Interviewer: The target is shikimate kinase from Bombilactobacillus: MMDIVLTGFMGSGKTTIGPLLAQELRLPFFDLDVQIVQLTGCSIVELFEDGENYFRQKEQEVLQKVIKQPGVLALGGGTPTRPSNRELLRHSGAQIILLEAQIQTIWQRLQQTQVQRPLVQTKDQLVALKKQRQKNYQQVANLCVQTDNYTPQQVVKQIAEQVLILRGSENYRN

The starting nanobody, numbered sequentially rather than by an antibody scheme, is: QVQLVESGGGLVQVGGSLRLSCVVSGSDFSSYNVGWYRQAPGKRREMVADIWKSGIIAYAGSVKGRFTISRDNAKKTSYLQMNNVKPEDTGVYYCRLSGDRDYWGQGTQVTVSS

Here is the predicted structure of the unmutated complex.
């Protein structure tokens, strides 16, 4: 079963933090979007051409398989919007960590990447989408980490410390 | 000798508010991470909130949006503001300093009445 699941809005740092955290904990890393592409043979953009509902259905099917693996899994920004995915995540036994950043931080990160986003082209759209999804993230998260103004290494170190405490330091030393 | 003294616990009604304090002596407080943990009867001690020396904050999902952790390095004090409390918030709340060593307070009881 998956050890750690990273969730959060786009630009929150899931794909930067995830591999570093997996390396720190000596666990394999999985990116859900990468897994969807590999298992379906289609790009995320191609799957969205048949509609978001179709994409979310494929996402759920892939999540069901991947969540059974040990490791660190980074979700897509919209993965928790579907109730069935929230239930799957809640019953997985994984430590679900919400990476949070303020909207201004996310906007600046997205502008620096110059990557087109299908659902967000303006800052107002970004604000609206984040507000729409915030409850979904909070419903699944065991731990919510504020990432603004910190390096990925600082964030990874705090998360790794908390995870090791939760795994029982008594058993760790044996 | 490092000492952590929690205060501010007590009886609070559902939906109410309470502010916990942890005063630290005998350490360079600013070089430590500060956390609040809680333990209900018959349950394991669980993390509630953590604020690192760098300022990074983490919350348990069950308290996010209701509880706020802060620290005042000049006063060597951490605060946990508990708003909109629920029966499941009942328990003993412990302050923790962590860094090169871990220190725990003795705890303060919070009881949420319906």
């Amino acid at each position: 079963m998956m050890d750690i699941v990273l969730t959060g809005f786009m630009g929150s740092g899931k794909t930067t933090i995830g591999p570093l955290l997996a390396q720190e904990l000596r666990l394999p890393f999985f990116d859900l979007d990468v897994q969807i592409v590999q298992l379906t043979g289609c790009s995320i953009v191609e799957l969205f051409e048949d509609g978001e509902n179709y994409f979310r259905q494929k996402e759920q099917e892939v999540l069901q398989k991947v969540i059974k693996q040990p490791g660190v899994l980074a979700l897509g920004g919209g993965t928790p919007t579907r109730p069935s995915n929230r239930e799957l995540l809640r019953h997985s036994g994984a430590q679900i960590i919400l990476l949070e950043a303020q909207i201004q931080t996310i906007w600046q990160r997205l502008q620096q990447t110059q990557v087109q986003r299908p659902l967000v082209q303006t800052k107002d759209q970004l604000v609206a989408l984040k507000k729409q999804r915030q409850k979904n993230y909070q419903q699944v998260a065991n731990l919510c980490v504020q990432t603004d103004n910190y390096t990925p290494q600082q964030v990874v170190k705090q998360i790794a410390e908390q995870v090791l405490i939760l795994r029982g330091s008594e058993n760790y030393r044996n | 000798q490092v000492q952590l003294v929690e205060s501010g616990g007590g009886l609070v009604q559902v939906g109410g508010s309470l502010r916990l304090s942890c005063v630290v002596s005998g350490s360079d407080f600013s070089s430590y991470n500060v956390g609040w943990y809680r333990q209900a009867p018959g349950k394991r001690r669980e993390m509630v909130a953590d604020i690192w020396k760098s300022g990074i904050i983490a919350y348990a999902g069950s308290v996010k949006g209701r509880f706020t952790i802060s620290r005042d390095n000049a006063k060597k004090t951490s605060y946990l503001q508990m708003n909109n409390v629920k029966p499941e918030d009942t328990g003993v709340y412990y302050c923790r300093l962590s860094g090169d060593r871990d220190y725990w307070g003795q705890g303060t009881q919070v009881t949420v009445s319906s």

Designer: Every structure and outcome here is a computed prediction, with nothing measured in a lab.

Interviewer: What do D50S, I56Y and A58E do, all in the binder's CDR2 loop?

Designer: They give a poorer predicted binder, so the starting sequence stays as the baseline. Neither version has a reliable placement on the target, which leaves no contacts to explain the loss.

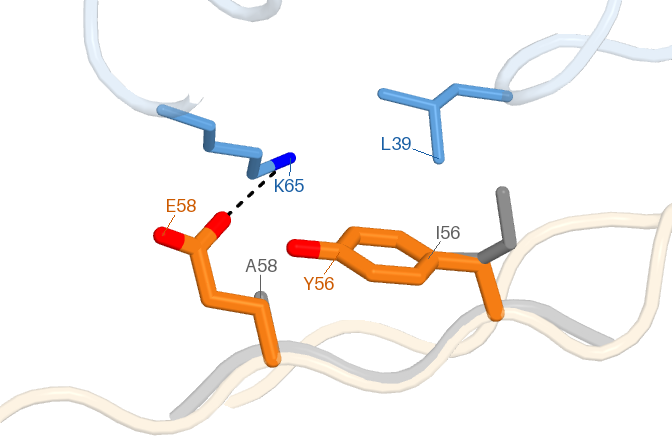
I56Y and A58E near target L39 and K65, with the old binder laid onto the new pose, old side chains in gray, new ones in orange and target residues in blue. Here and below, any dashes link polar atoms that lie close in one sampled model; a bond that most other predictions lack is treated as absent in the text.

Interviewer: And G55Q with I56L, in the same loop?

Designer: That is also a predicted loss, and the pair is dropped. The binder's position remains uncertain, so I can't give a structural reason.

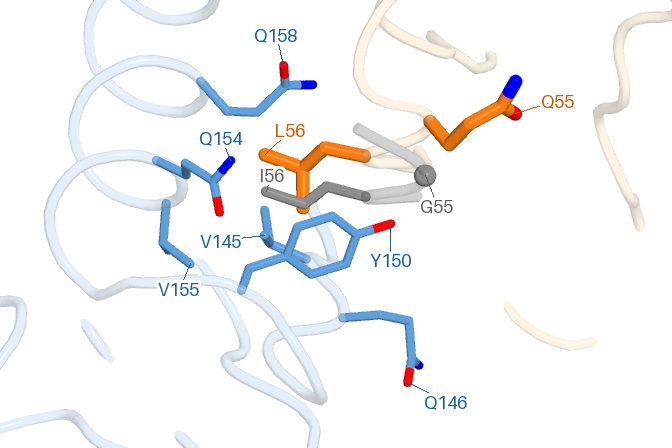
G55Q and I56L with target V145, Y150, Q154, V155 and Q158.

Interviewer: What about W52R and I56L in CDR2, with R96L in CDR3?

Designer: A large predicted gain, and this becomes the baseline. The binder now has a defined site near the target's C-terminus. Its R52 lies against target Q158 and forms a salt bridge with E161 on the same helix, which uncharged tryptophan could not do. Binder L56 nestles among target Y150, Q154, V155 and Q158, and its backbone hydrogen-bonds to Y150. Binder L96 makes no consistent contact. The salt bridge is a plausible contributor, but the three changes arrive together.

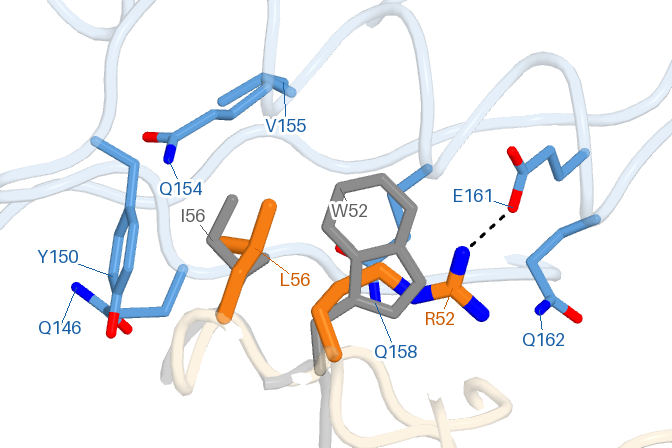
W52R and I56L with target Y150, Q154, V155, Q158 and E161.

Interviewer: How does I57K fare, next door in CDR2?

Designer: Predicted binding is essentially unchanged, and the baseline keeps isoleucine. That residue only grazes target C144, V145, Q146 and Q158. The lysine gains a main-chain hydrogen bond with target Q146, while binder A58 loses its contact with target L143. The two effects may cancel.

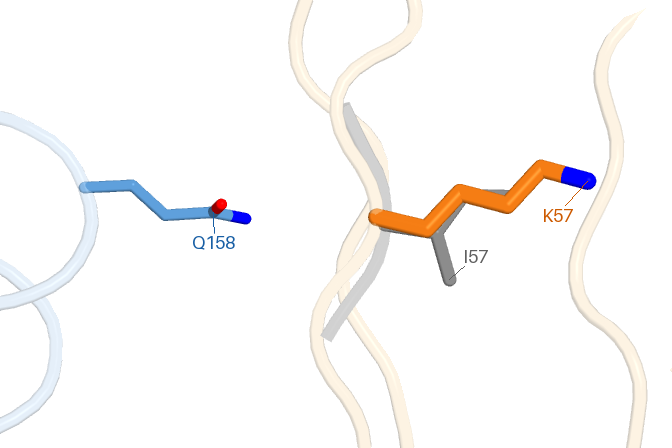
I57K beside target Q158.

Interviewer: What happens with G55I and Y59I, both in CDR2?

Designer: The design is a much poorer predicted binder and is set aside. In the baseline, the backbone of binder G55 hydrogen-bonds to target Y150, and that of binder Y59 pairs with the target strand at C144. The variant has no dependable pose. A branched side chain may not fit where glycine sits, though either change could be responsible.

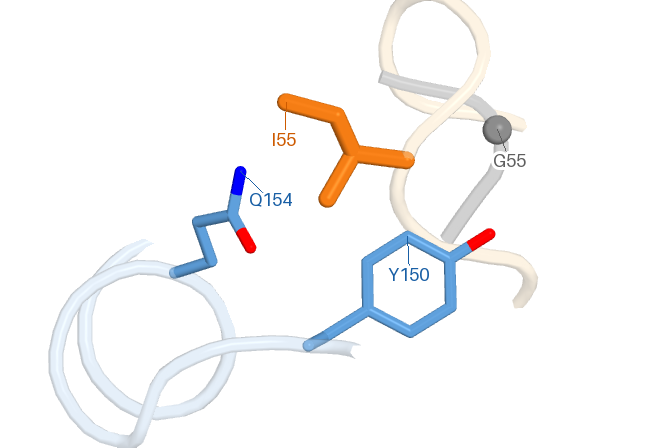
G55I laid onto the earlier design's pose, near target Y150 and Q154.

Interviewer: And L56Y with Y59Q?

Designer: Another large predicted loss, so the baseline stands. The binder can no longer be placed with confidence. Tyrosine may be too bulky for the space leucine fills between target Y150 and the helix, but I can't separate that from the change at binder position 59.

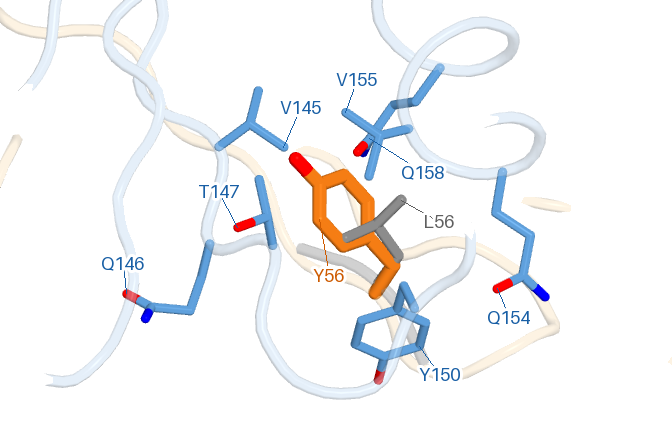
L56Y laid onto the earlier design's pose, among target V145, Y150, Q154, V155 and Q158.

Interviewer: What does A58F do by itself?

Designer: It leaves predicted binding about level, so alanine stays. Alanine touches target L143, while the phenyl ring also reaches V145, Q158, I159 and Q162. Binder R52 gains a hydrogen bond to target Q158, and binder L56 meets target V145. However, binder D50 loses its hydrogen bonds to target Q158 and Q162, and binder Y37 leaves target I165. The extra packing seems to be paid for elsewhere.

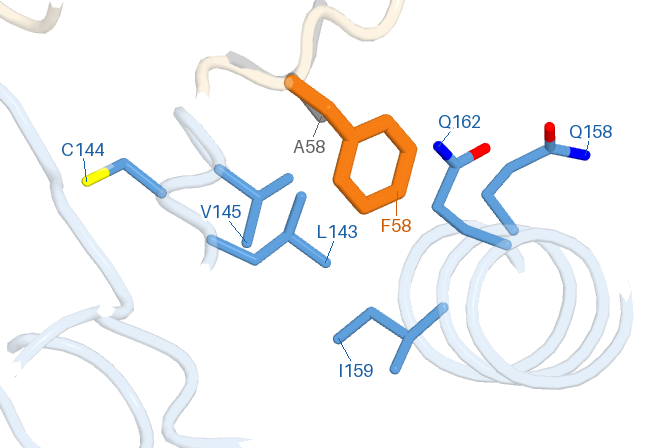
A58F with target L143, V145, Q158, I159 and Q162.

Interviewer: How about Y59L in CDR2 with S98I in CDR3?

Designer: That makes a better predicted binder, and both changes carry forward. Leucine keeps the main-chain bond to target C144. Where serine had no lasting contact, binder I98 rests on target I165, a good hydrophobic match. Binder M47 also reaches target L166, while target Q158 gains packing from binder A58 and a hydrogen bond from the L56 backbone. Neither change can be credited alone.

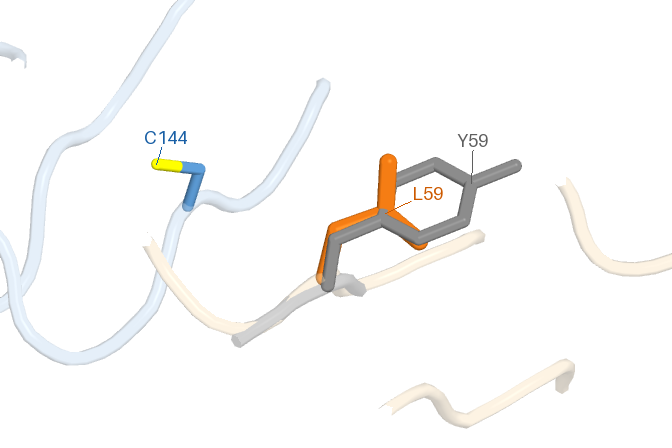
Y59L beside target C144.

Interviewer: What comes of R52F, L56M and A58S together?

Designer: A large predicted loss, and none is kept. Phenylalanine removes the charge that pairs with target E161, methionine reshapes the side chain beside target Y150, and serine adds polarity by target L143. With no trustworthy pose for the variant, any of these could matter.

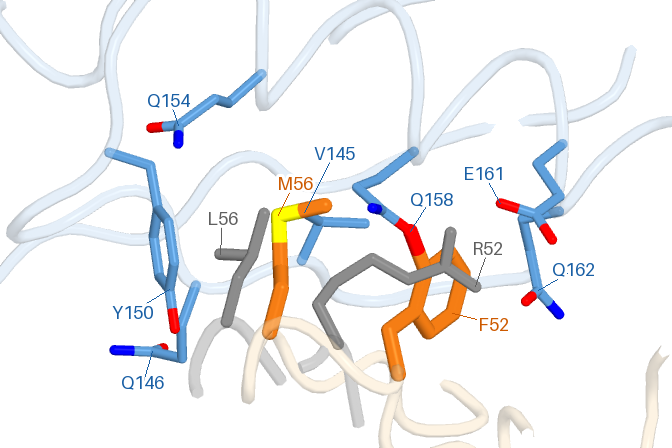
R52F and L56M with target Y150, Q154, Q158 and E161.

Interviewer: And N33S in CDR1 with D102G in CDR3?

Designer: The pair brings a predicted gain and joins the baseline. Binder N33 only brushes target E161, and the serine has no regular partner. Binder D102 skims target I165, whereas the glycine forms a main-chain hydrogen bond with N171 in the target's tail. Binder I98 now meets target Y172, and framework W104 hydrogen-bonds to that residue's backbone and leans on target N174. Glycine's flexibility may let CDR3 lie along the tail, although its effect isn't isolated.

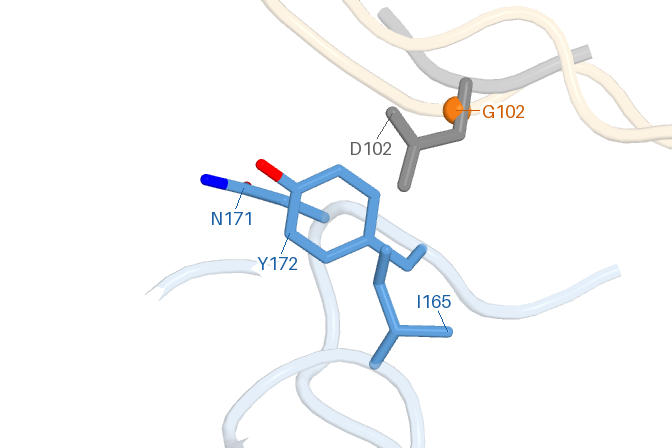
D102G with target I165, N171 and Y172.

Interviewer: What does R52F do alone?

Designer: It gives a far poorer predicted binder, so arginine stays. Phenylalanine cannot replace the salt bridge to target E161, and the pose becomes uncertain. Because this is a single change, it shows that the prediction depends heavily on binder position 52, probably through that charge pair.

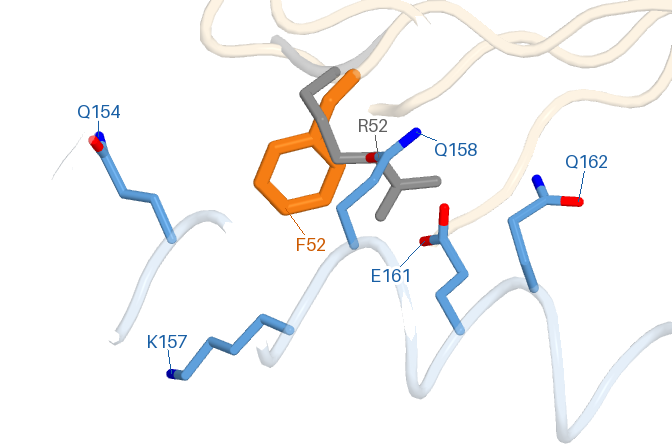
R52F near target K157, Q158, E161 and Q162.

Interviewer: And the neighbouring charge reversal, K53D?

Designer: It is a predicted gain and enters the baseline. Neither lysine nor aspartate contacts the target consistently. A hydrogen bond appears between the backbone of binder D100 and target N171, but that is over in CDR3, so the contacts don't really explain the result.

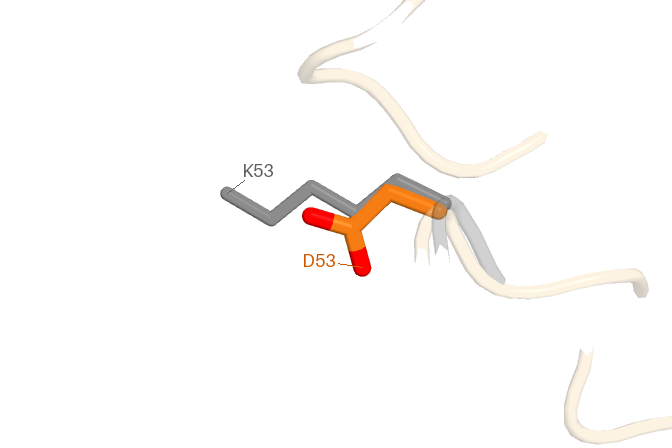
K53D, with no target residue close enough to be drawn.

Interviewer: What about A58S with L59Y, which restores the original tyrosine?

Designer: The predicted loss is large, and both are discarded. Tyrosine keeps the backbone bond to target C144. Serine sits against target L143 and V145 and hydrogen-bonds to Q158 and Q162. Meanwhile target Q162 loses its hydrogen bonds from binder Y37 and D50 and its packing with binder M47, although Y37 picks up target L166. The new hydroxyl may compete with an existing network, but the tyrosine could contribute too.

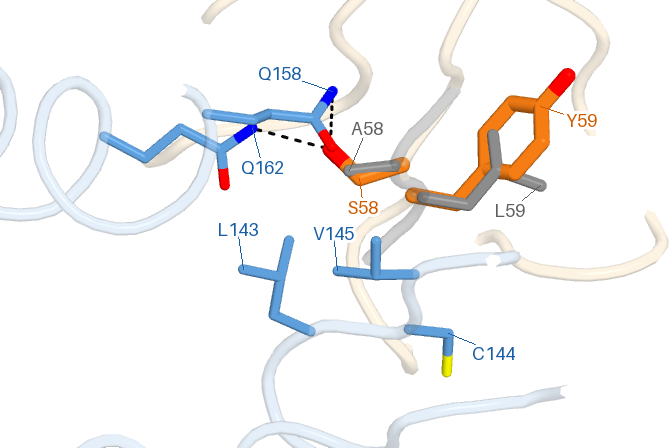
A58S and L59Y with target L143, C144, V145, Q158 and Q162.

Interviewer: How do L56F and L59D fare?

Designer: They make a much poorer predicted binder, with no clear placement, and the baseline holds. Binder L56 fits among target V145, Y150, Q154, V155 and Q158, where a ring may be crowded. Aspartate also puts a charge beside the strand pairing at target C144. Either could hurt.

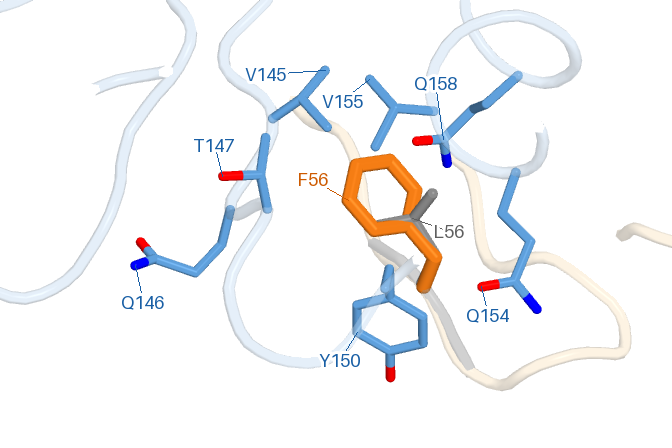
L56F laid onto the earlier design's pose, among target V145, Y150, Q154, V155 and Q158.

Interviewer: What if R52F is combined with L59Y?

Designer: That is a large predicted loss too, so neither is adopted. Here the pose is defined, and the backbone bond to target C144 survives. The phenyl ring lies against target K157, Q158 and E161, but the salt bridge is gone. Binder I98 reaches target E161, while binder M47 and A58 lose touch with target L166 and Q158 respectively. Packing apparently doesn't substitute for the charge pair.

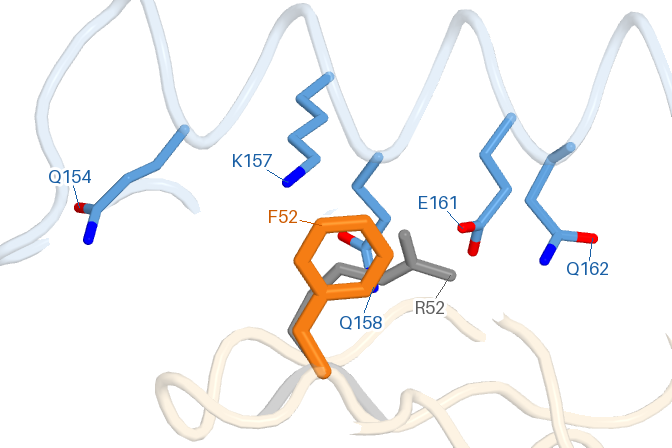
R52F with target Q154, K157, Q158 and E161.

Interviewer: And A58N with L59I?

Designer: The result is a far poorer predicted binder, which is dropped. Asparagine is larger and more polar than the alanine facing target L143, and isoleucine branches closer to the backbone that pairs with target C144. Without a credible pose, these remain possible reasons only.

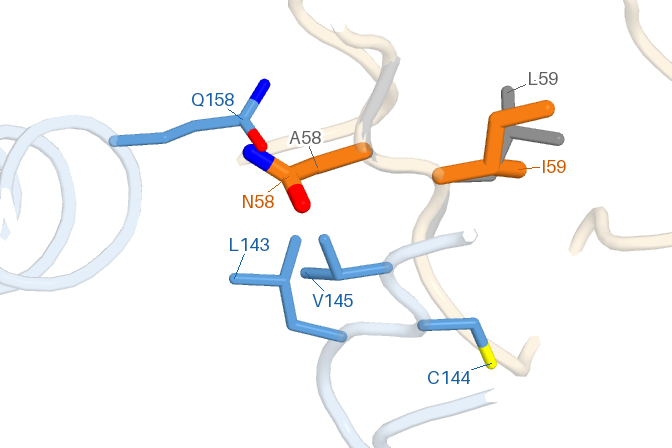
A58N and L59I laid onto the earlier design's pose, near target L143, C144, V145 and Q158.

Interviewer: What do I57W and L59A do?

Designer: They bring a large predicted loss, leaving the baseline as it is. Tryptophan rests on target Q146, which isoleucine hardly reaches, and alanine keeps the backbone bond to target C144. But target Q158 loses its hydrogen bond from the binder's L56 backbone and its contact with binder A58. That suggests CDR2 sits less snugly against the helix.

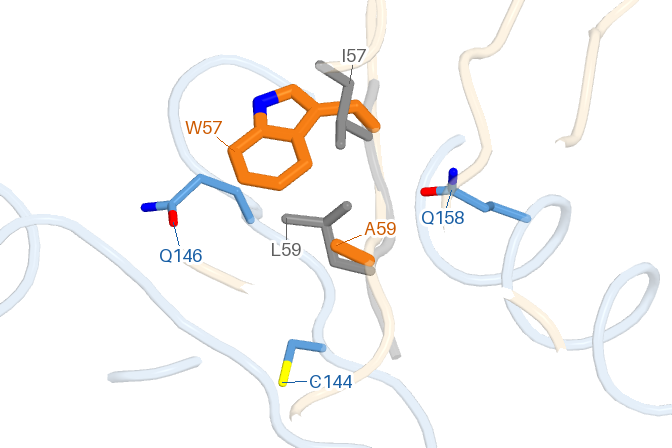
I57W and L59A with target C144, Q146 and Q158.

Interviewer: And R52T with L59H?

Designer: This design is a much poorer predicted binder and isn't kept. Histidine retains the backbone bond to target C144 and adds packing there. Threonine still touches target Q158 but cannot form the salt bridge. Target E161 instead gains a hydrogen bond from binder S33 and contact with binder I98, while binder M47 and L56 slip from target L166 and Q154 respectively. The missing charge is a likely cause, though histidine may share the blame.

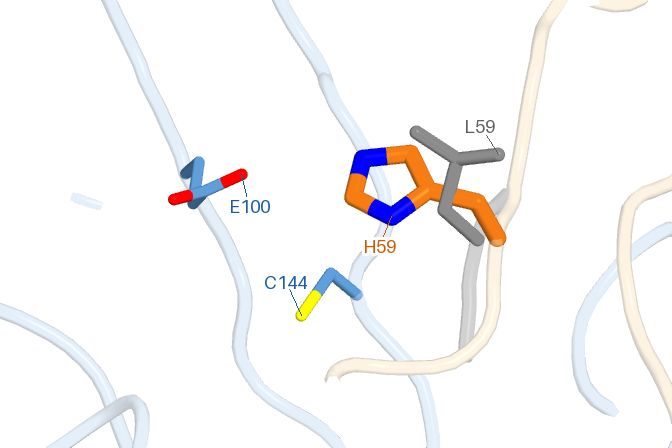
L59H with target E100 and C144.

Interviewer: Which design is best overall?

Designer: The one carrying N33S, W52R, K53D, I56L, Y59L, R96L, S98I and D102G. It is a far better predicted binder than the start, with a confidently modelled interface.

Its sequence is: QVQLVESGGGLVQVGGSLRLSCVVSGSDFSSYSVGWYRQAPGKRREMVADIRDSGLIALAGSVKGRFTISRDNAKKTSYLQMNNVKPEDTGVYYCLLIGDRGYWGQGTQVTVSS

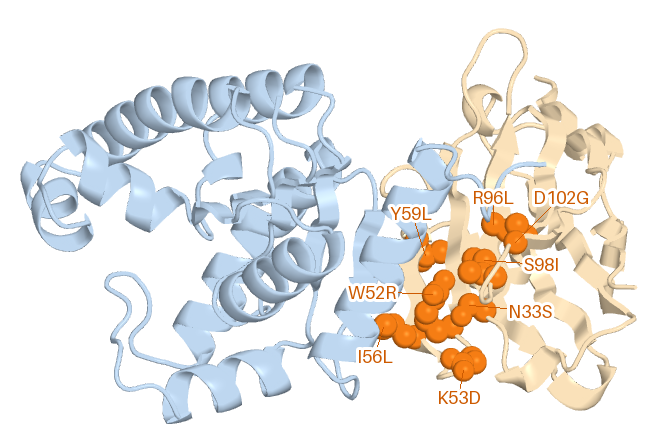
The whole final complex, with the target in pale blue, the binder in pale orange and side chains that differ from the start as orange spheres.

Interviewer: So what does this target want from a binder?

Designer: The predictions favor a CDR2 that spans the target's strand around C144 and its helix around Q158. They prefer arginine at binder position 52, opposite target E161, and leucine at 56, tucked beside target Y150. Glycine at 55 and leucine at 59 supply backbone hydrogen bonds, though the contacts don't show why leucine suits 59. Alanine is enough at 58, where phenylalanine brings no net gain.

Around that core, binder Y37, M47 and D50 hold target Q162, and framework K64 forms a salt bridge with target E100. In CDR3, the favored design puts hydrophobic L96 and I98 on target I165, while the backbone from binder G99 to G102, helped by W104, engages the target's tail. Aspartate is preferred to lysine at binder position 53, for no evident structural reason.

The predictions argue most directly against replacing binder R52 with an uncharged residue. Aromatics at 56, larger residues at 55 and polar ones at 58 also look unfavorable, although each appears only alongside other changes. They also caution against adding contacts that displace the binder's existing hold on target Q158 and Q162.